# Mutating a minibinder against a GHMP kinase domain protein

An arginine sits on a strand of the target, just ahead of a loop with three glycines in a row. Around it, hydrophobic patches and exposed backbone make up the site explored here. The target was a GHMP kinase C-terminal domain-containing protein from Pseudomonadota.

Target sequence: MDQLVAARGQAGHALLIDCRSLAVQAVPVPKGLAVLIAHSRVRRGLVDSHYNERRQACEAAALHLGVPALRDLTPAQLQGCGLDELTLRRARHVVTENERTRSAALALAAGDIPQVSRLMAESHASLRDDFEVSVPAVDQLVAIVSAVLGGEGGCRMTGGGFGGCVVALLPQGAVEAVTQAVHTHYRSPEGLPATLFLCDASAGVGPLR

The binder was a 69-residue miniprotein with two helices, two strands joined by a loop, and a short tail.

Starting sequence: MLKRLLEELEKAKREKLSESEVNRLISDMVDESIEEALKGDDGKEVLPQLFGKTGSYAPVVVRKKPKKR

Modelled complex:
Amino acid sequence: MDQLVAARGQAGHALLIDCRSLAVQAVPVPKGLAVLIAHSRVRRGLVDSHYNERRQACEAAALHLGVPALRDLTPAQLQGCGLDELTLRRARHVVTENERTRSAALALAAGDIPQVSRLMAESHASLRDDFEVSVPAVDQLVAIVSAVLGGEGGCRMTGGGFGGCVVALLPQGAVEAVTQAVHTHYRSPEGLPATLFLCDASAGVGPLR
Amino acid sequence: MLKRLLEELEKAKREKLSESEVNRLISDMVDESIEEALKGDDGKEVLPQLFGKTGSYAPVVVRKKPKKR
């Protein structure tokens, strides 16, 4: 058990989890990349009610289109489908995010960082505009980090939304520049700096230094 | 936290949780791991979610808690 878990959770891998089958697939992370978390210091409120609205919209869209779940659709099947605008935006996010997640796993394994960067930016824009689960402070953090990284890394919101964190995938050598940019340019609505966590892609289930 | 994540996924399979319930479970564990790291407990692992949300896939990167910056 512990040996198998360590092999699957070995440093230098991401886990791709299929939420229907519960299959877990390890995806190698290219050497020299780090993961950075930046907490906006904006507390998440009313998450349960927002989650339930999104869930209900997605269920209504799947029922309207005669599929078991939105993962069973392609973006083309949403064209002219008869959904109201709000429900269409929720469904479009889920359908395209499923495709982006699969594409990102392949791009990451291939070391195609410019593609990972584009996919992370598209994911954040979709979460912001179609799923509407971001907030201005988080969008500002993403913009600050992305401006430093360009095509060398990516950034998006992470977790349940409505505040909280962004995640960045970036070269180890870019960490100081990103950290300085966030320190210089970001303040929460209450005037607080972000809190940053550097996650070492080489770290695993074993002891840390 | 990785060990706990895998245990929760096995439990979700036994309890036949829906796709949306599994996605919510993973999202909650991601948020919980970050909140524990904010408390300054250096032994906690963080589960940074690189992609997914409210879909069928949620890639998760498992790390030991990094030093705060």
């Amino acid at each position: 058990m512990d040996q198998l878990v360590a092999a699957r959770g070995q440093a230098g891998h991401a886990l791709l989890i299929d939420c229907r089958s519960l299959a877990v697939q390890a995806v190698p992370v290219p050497k020299g990349l780090a993961v950075l978390i930046a907490h906006s210091r904006v507390r998440r409120g009313l998450v349960d009610s927002h989650y339930n609205e999104r869930r209900q919209a997605c269920e209504a869209a799947a029922l309207h289109l005669g599929v078991p779940a939105l993962r069973d659709l392609t973006p083309a099947q949403l064209q002219g489908c008869g959904l109201d605008e709000l429900t269409l935006r929720r469904a479009r996010h889920v359908v395209t995010e499923n495709e982006r997640t699969r594409s990102a796993a392949l791009a990451l394994a291939a070391g195609d960082i410019p593609q990972v960067s584009r996919l992370m930016a598209e994911s954040h824009a979709s979460l912001r505009d179609d799923f509407e689960v971001s907030v201005p402070a988080v969008d500002q953090l993403v913009a600050i980090v992305s401006a430093v990284l360009g095509g060398e890394g990516g950034c998006r919101m992470t977790g349940g939304g409505f505040g909280g964190c962004v995640v960045a995938l970036l070269p180890q050598g870019a960490v100081e520049a990103v950290t300085q940019a966030v320190h210089t340019h970001y303040r929460s609505p209450e005037g607080l700096p972000a809190t940053l966590f550097l996650c070492d892609a080489s770290a695993g289930v074993g002891p840390l230094r | 936290m990785l060990k706990r994540l895998l245990e929760e996924l096995e439990k979700a399979k036994r309890e036949k949780l829906s796709e949306s319930e599994v996605n919510r479970l993973i999202s909650d564990m991601v948020d919980e791991s970050i909140e524990e790291a904010l408390k300054g407990d250096d032994g906690k692992e963080v589960l940074p979610q690189l992609f997914g949300k409210t879909g069928s896939y949620a890639p998760v990167v498992v790390r030991k808690k990094p030093k705060k910056r």

Every structure and every effect on binding below was computed, and none was measured. At each step, a script mutated the best design so far, the incumbent, and mutations were carried forward only if the variant displaced it. Mutated positions always belong to the binder, and the residues they touch belong to the target.

## Step 1: Arg24Lys and Val61Ile

On the second helix, Arg24 formed a salt bridge with target Asp48 and leaned on Tyr51. Val61, on the second strand, touched target Ala14. Consider the pair Arg24Lys and Val61Ile, which improved predicted binding and gave a new incumbent.

Lys24 kept Tyr51 but lost the salt bridge in this model, and Ile61 only grazed Ala14. Binder Val46 gained a contact with target Cys199, but the local changes did not explain the improvement.

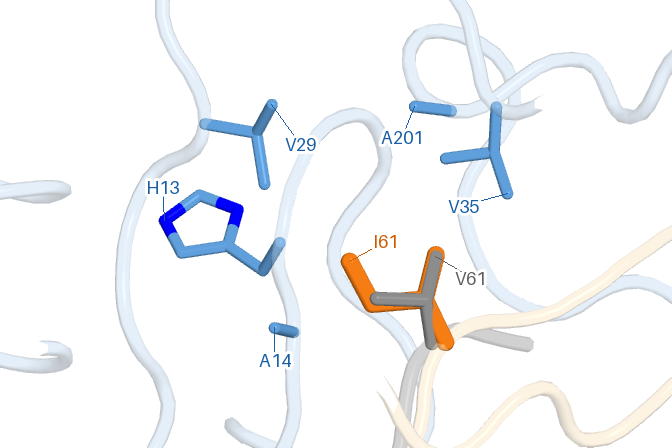
Val61Ile near target Ala14 and Val35, with the old side chain gray, the new one orange and target residues blue. Here and below, any dashes link polar atoms that lie close in one sampled model; the text follows the consensus of the predictions, so the two can differ.

## Step 2: Ser27His and Leu50Trp

Ser27, on the second helix, brushed target Gly159 and Gly160. Leu50, on the first strand, lay against Val35 and Val167, its backbone hydrogen-bonded to Arg156. The two mutations were predicted to leave binding about unchanged, so the incumbent stayed.

His27 hardly reached Gly159, while Trp50 met Ala104, Ala105, Leu108 and Leu169. The larger ring may simply have traded one hydrophobic patch for another.

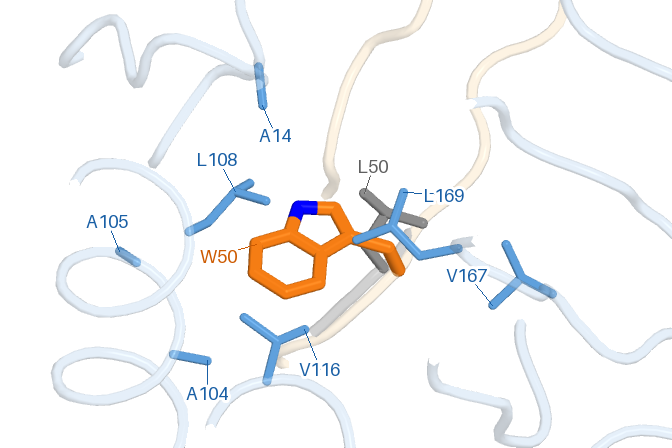
Leu50Trp among target Ala104, Ala105, Leu108, Val167 and Leu169.

## Step 3: Leu9Ala and Ser20Arg

Leu9, on the first helix, rested on target Ile17, and the backbone of Ser20, on the second, hydrogen-bonded to Tyr51. For this variant, modelled affinity fell relative to the incumbent.

Ala9 made only a faint contact with Leu22. Arg20 lay along Arg55 and Cys58, without the Tyr51 bond. Lost hydrophobic packing or the meeting of two positive charges could have been responsible.

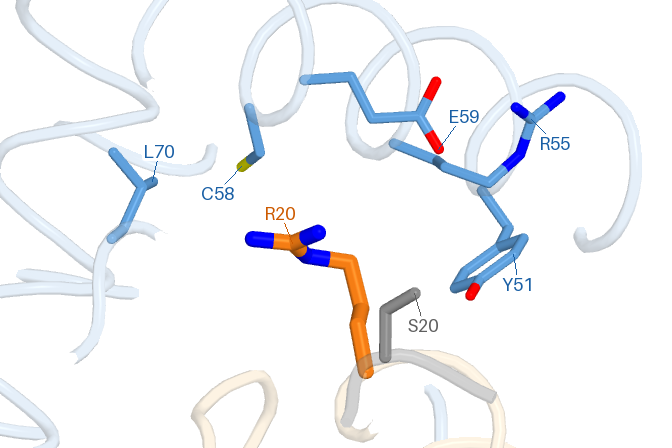
Ser20Arg beside target Tyr51, Arg55 and Cys58.

## Step 4: Ile26Val and Val60Gln

Ile26, on the second helix, touched target Ile17, while Val60, on the second strand, paired its backbone with Leu15. In this variant, predicted recognition of the target was far poorer.

The binder shifted, leaving Val26 against Gln3 and Gln60 without a stable partner. Trimming one hydrophobic side chain and making another polar probably loosened the hold on this target strand, though the two effects were not separated.

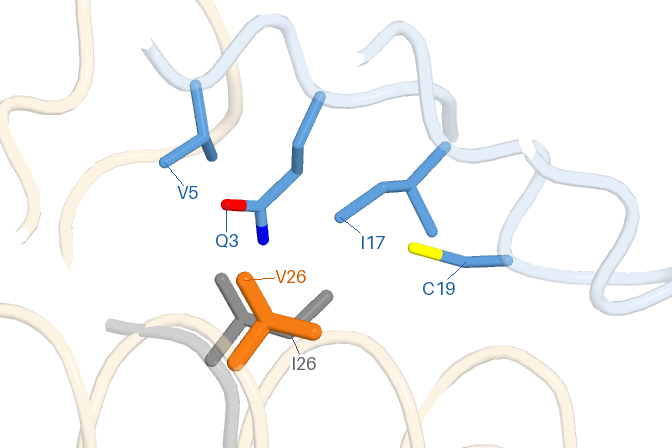
Ile26Val with target Gln3, Val5, Ile17 and Cys19.

## Step 5: Glu35Asp and Leu38Val

Late in the second helix, Glu35 skimmed target Arg44, and Leu38 sat against His39, Thr195 and Phe197. Shortening both left computed binding much as it was, and neither mutation was kept.

Asp35 formed a salt bridge with Arg44, while Val38 gave up Thr195. The gain and the loss may have cancelled.

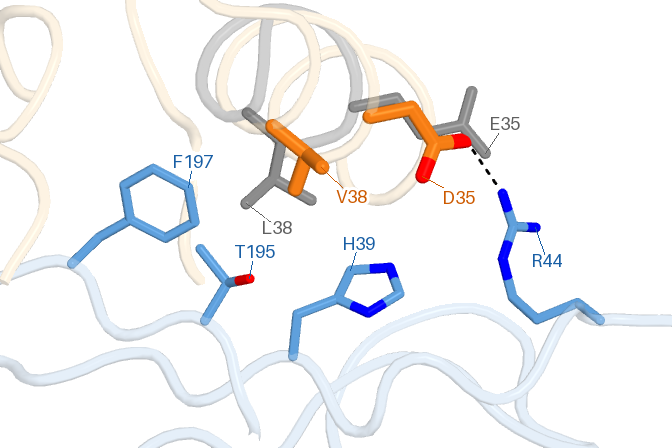
Leu38Val and Glu35Asp near target His39, Arg44, Thr195 and Phe197.

## Step 6: Pro48Thr and Pro66Glu

Pro48, on the first strand, contacted target Val35 and Ile37, while Pro66, in the tail, had no consistent partner in the incumbent. Replacing them was predicted to strengthen binding, and both mutations were carried forward.

Thr48 hydrogen-bonded to Thr158. Glu66 paired its backbone with Leu198, despite the like charge of nearby Asp200. Proline restricts the backbone and has no amide hydrogen to donate, so removing it may have helped either segment settle against the target.

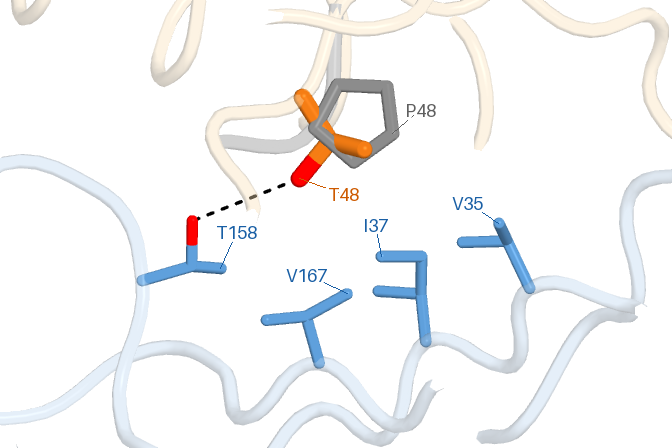
Pro48Thr among target Val35, Ile37, Thr158 and Val167.

## Step 7: Leu9Tyr

Leu9, the first helix's partner for target Ile17, now changed alone. With tyrosine there, predicted affinity dropped below the incumbent's.

Tyr9 reached Leu4, Leu22 and Val24 and hydrogen-bonded to the Leu22 backbone, but both it and binder Leu5 lost target Ile17. Alanine at position 9 had also lost Ile17, suggesting that this particular fit mattered more than added contacts.

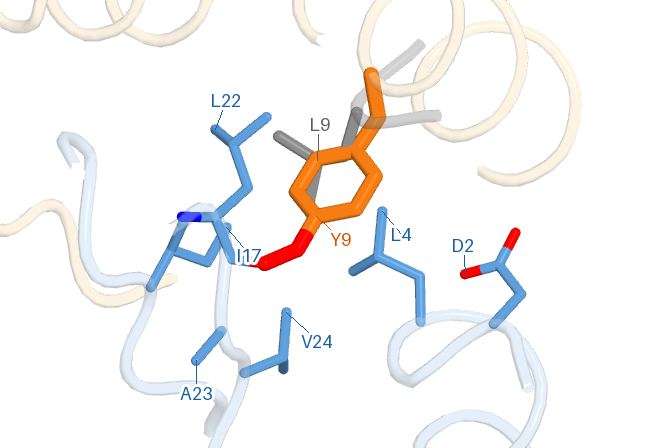
Leu9Tyr with target Leu4, Ile17, Leu22 and Val24.

## Step 8: Glu19Met and Lys53Glu

Glu19, on the second helix, formed salt bridges with target Arg20 and Arg71. Lys53, in the loop between the strands, lay along Leu127, Met157 and Gly160 and hydrogen-bonded to His93, Glu97 and Gly159. Modelled recognition was poorer in the double mutant.

Met19 kept its neighbours but could not form salt bridges. Glu53 paired with Arg156 and bonded to Thr158, yet sat close to the negative Glu97. Either that repulsion or the lost bridges could account for the decline.

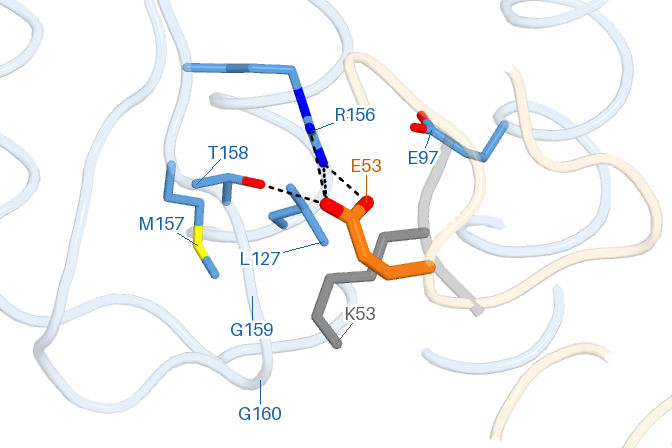
Lys53Glu near target Glu97, Arg156 and Thr158.

## Step 9: Lys53Thr

Lys53 still stretched past target Leu127 to the glycine loop. Consider Lys53Thr on its own, which left predicted binding about the same and was not adopted.

Thr53 exchanged the lysine's contacts for a hydrogen bond to Arg156. A positive charge was apparently dispensable here, perhaps because the new bond compensated.

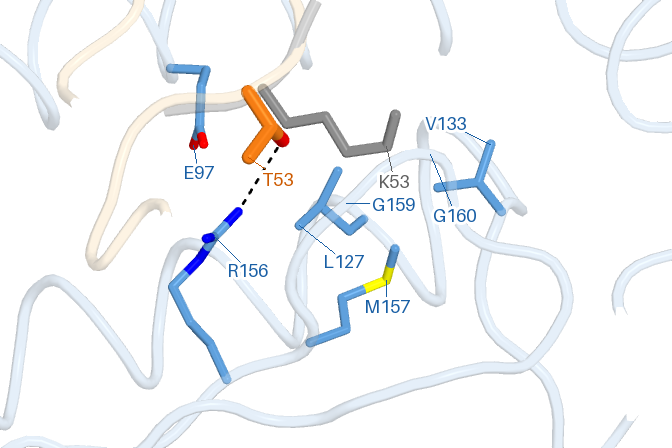
Lys53Thr with target Leu127, Arg156 and Gly159.

## Step 10: Asp31Glu and Thr54Gly

Asp31, on the second helix, formed a salt bridge with target Arg44, touched Gly159 and bonded to the Gly160 backbone. Thr54, in the loop, bonded to His93 and touched Phe131. These mutations were predicted to strengthen binding, and the variant became the incumbent.

Glu31 preserved the Arg44 and Gly160 interactions, Gly54 only brushed Val94 and Phe131, and binder Val30 and Ile34 gained target Gly159 and Cys165, respectively. A longer acid or a more flexible loop may have let the helix seat better.

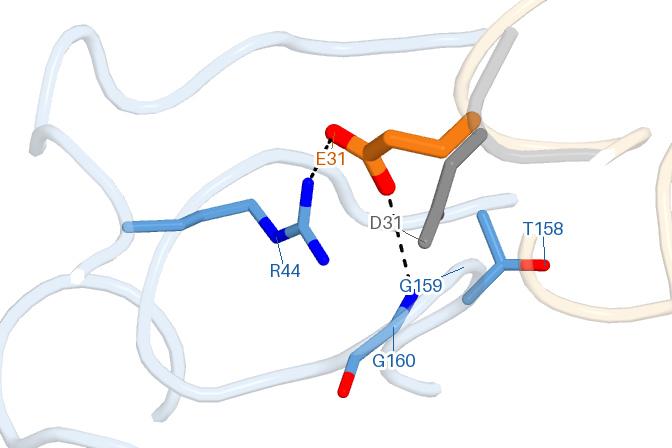
Asp31Glu beside target Arg44, Gly159 and Gly160.

## Step 11: Leu5Tyr and Lys53Ala

Leu5, on the first helix, touched target Ile17, while Lys53 ran along Leu127, Val133 and Met157 to bond with Gly159 and Gly160. For this variant, computed affinity fell sharply.

Tyr5 kept Ile17, but binder Leu2 and Leu6 lost contacts near the target's N-terminus. Ala53 retained Leu127 but no longer reached the glycines and, unlike threonine, had no side-chain hydrogen bond to offer instead. Either disturbance could have contributed.

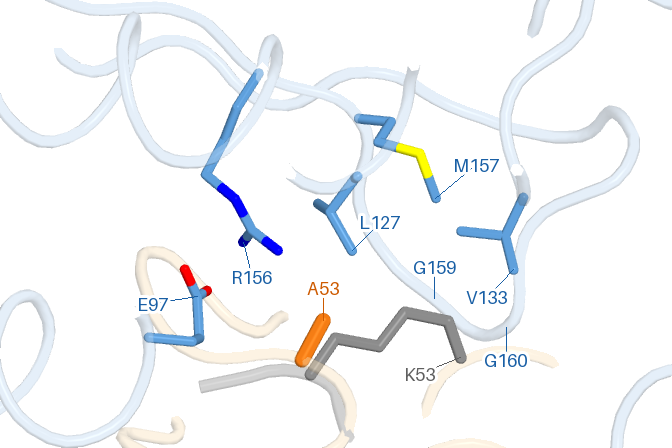
Lys53Ala among target Leu127, Val133, Met157 and Gly160.

## Step 12: Leu6Tyr

Leu6, on the first helix, rested against target Ala6. In the tyrosine variant, predicted recognition was intact but no better, so the incumbent stood.

Tyr6 spread over target Leu4, Ala7 and Val24, while binder Leu2 lost target Ala6. This spot seemed to have room for a ring without rewarding it.

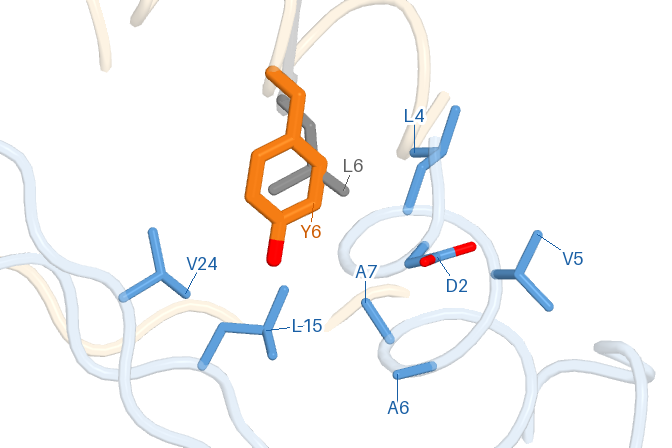
Leu6Tyr with target Leu4, Ala6, Ala7 and Val24.

## Step 13: Ala58Leu and Lys64Leu

On the second strand, Ala58 and Lys64 made backbone hydrogen bonds with target Ile17 and Asp200, respectively. Putting leucine at both positions made predicted binding far worse.

Leu58 touched Leu16 and Leu64 touched Phe197, but both backbone pairings disappeared. The new hydrophobic contacts probably could not repay the disruption to the strand.

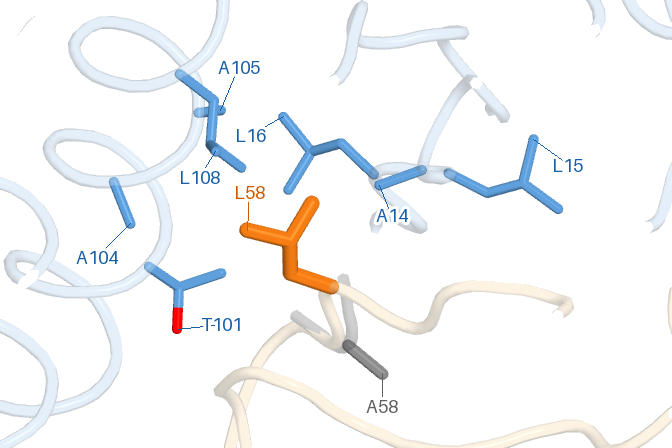
Ala58Leu near target Leu15, Leu16 and Thr101.

## Step 14: Thr48Ala and Glu66Lys

Thr48 hydrogen-bonded to target Thr158, and Glu66 paired with Leu198 close to Asp200. Mutating both was predicted to leave binding essentially unchanged, and the incumbent remained.

Ala48 lost the hydrogen bond, while Lys66 kept the backbone pairing and touched Asp200. This suggests that the gain in step 6 owed more to removing one or both prolines than to the side chains installed.

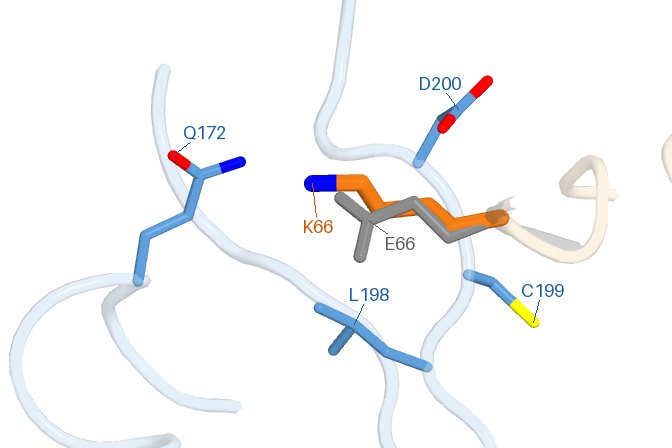
Glu66Lys beside target Leu198, Cys199 and Asp200.

## Step 15: Glu21Met and Val60Phe

Glu21, on the second helix, grazed target Tyr51, while Val60 paired with Leu15 and leaned on Ile17. For this variant, expected affinity fell far below the incumbent's.

Met21 remained peripheral, but Phe60 lost the backbone pairing and Ile17, and the binder's first helix shed contacts too. Position 60 is the likelier cause, since glutamine also lost that pairing, although neither replacement was tested alone.

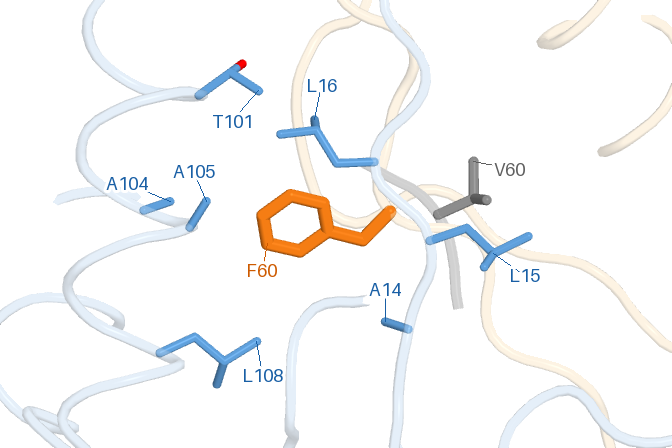
Val60Phe with target Ala14, Leu15 and Leu16.

## Step 16: Lys53Thr

Lys53Thr recurred, now alongside binder Glu31 and Gly54, with the lysine bonded to the backbones of target Gly159 and Gly160. Modelled recognition was again about level, and lysine stayed.

Thr53 kept His93 and Leu127 and bonded to Arg156, supporting the idea that a short polar residue can find an alternative anchor here.

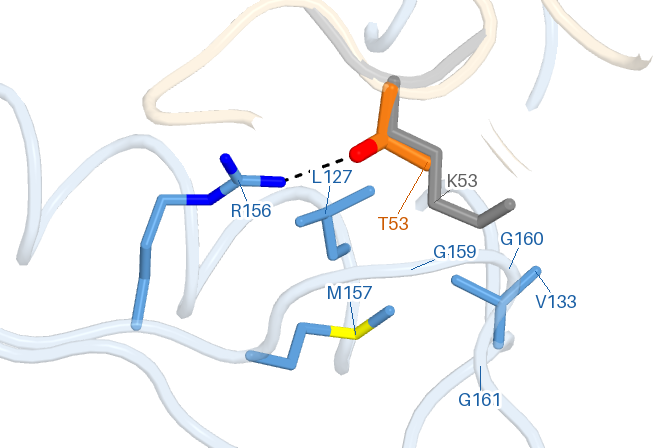
Lys53Thr among target Leu127, Arg156, Gly159 and Gly160.

## Step 17: Glu31Asp and Gly55Ala

Glu31 engaged target Arg44 and Gly160, while Gly55, in the loop, lightly touched Cys19, Val94 and Asn98. Together, Glu31Asp and Gly55Ala greatly worsened predicted binding.

The binder could not be placed reliably, leaving no contacts to interpret. Because earlier incumbents had carried Asp31, suspicion falls on Ala55, where the loop may need glycine's small size or backbone freedom.

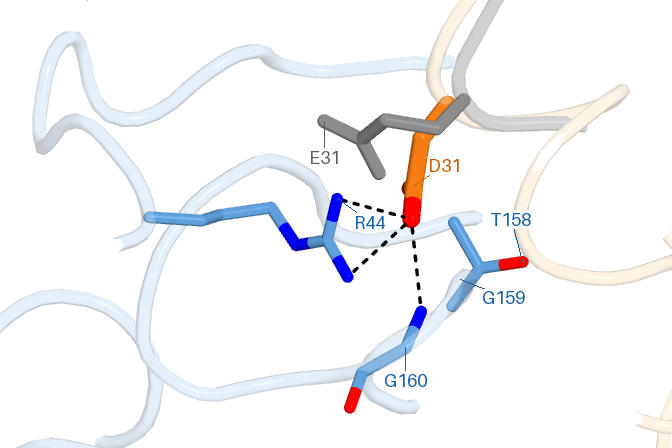
Glu31Asp with target Arg44, Gly159 and Gly160.

## Step 18: Pro59Val

Pro59, within the second strand, lay against target Leu16 and Thr101. Valine there was predicted to strengthen binding and was carried forward.

Val59 kept only Thr101. Binder Leu6, Leu50 and Gly52 gained contacts, while binder Glu19 lost its bridge to target Arg71. Valine suits a strand much better than proline, so the benefit plausibly came from backbone geometry.

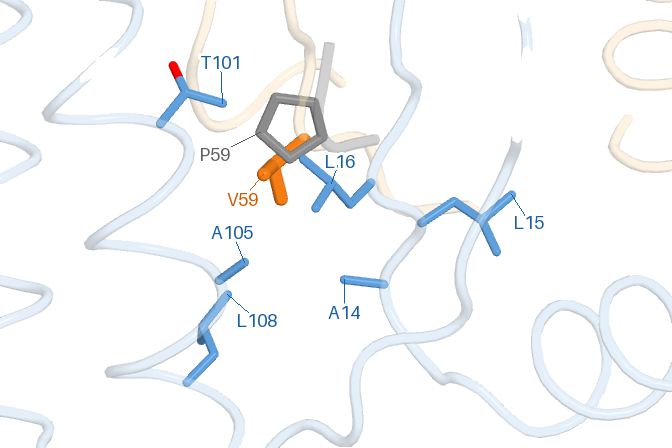
Pro59Val near target Leu16, Thr101 and Ala105.

## The final design

The best design carried Arg24Lys, Asp31Glu, Pro48Thr, Thr54Gly, Pro59Val, Val61Ile and Pro66Glu. Its predicted binding was far better than the starting design's, and its interface was modelled with confidence.

Final sequence: MLKRLLEELEKAKREKLSESEVNKLISDMVEESIEEALKGDDGKEVLTQLFGKGGSYAVVIVRKKEKKR

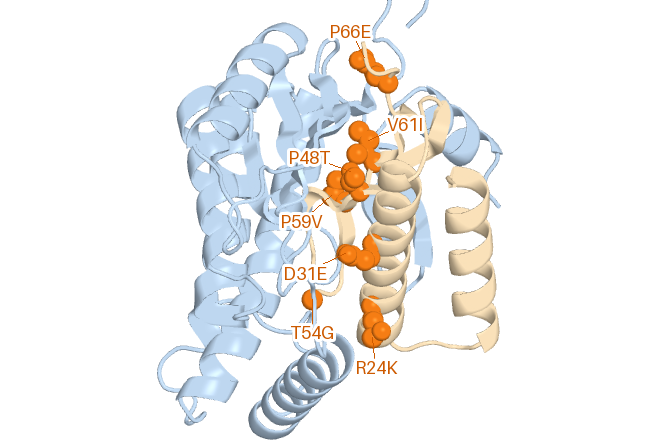
The final complex, with the target pale blue, the binder pale orange and side chains that differ from the start as orange spheres.

## What this target wants from a binder

The predictions favored backbone pairing: binder Ser56, Ala58 and Val60 with target Cys19, Ile17 and Leu15, and binder Lys64 and Glu66 with target Asp200 and Leu198. Compact side chains seemed to suit binder positions 58 and 60, valine beat proline at 59, and either charge appeared acceptable at 66.

Hydrophobic contacts surrounded that pairing. Binder Leu9 and Ile26 covered target Ile17, and binder Ile34 and Leu38 met target Phe197. Binder Phe51, never mutated, nestled among target Thr101, Ala104, Val116, Leu119 and Met120. Among polar contacts, the favored designs kept acids at binder positions 19 and 31, facing target Arg20 and Arg44, and a hydrogen-bonding side chain at 53, where lysine and threonine fared alike.

The predictions argued against tyrosine at binder position 9. Less certainly, because these came in pairs, they disfavored alanine at 9, 53 or 55, glutamate at 53, leucine at 58, and glutamine or phenylalanine at 60. Extra aromatic bulk brought no predicted gain, whereas both steps that removed proline did.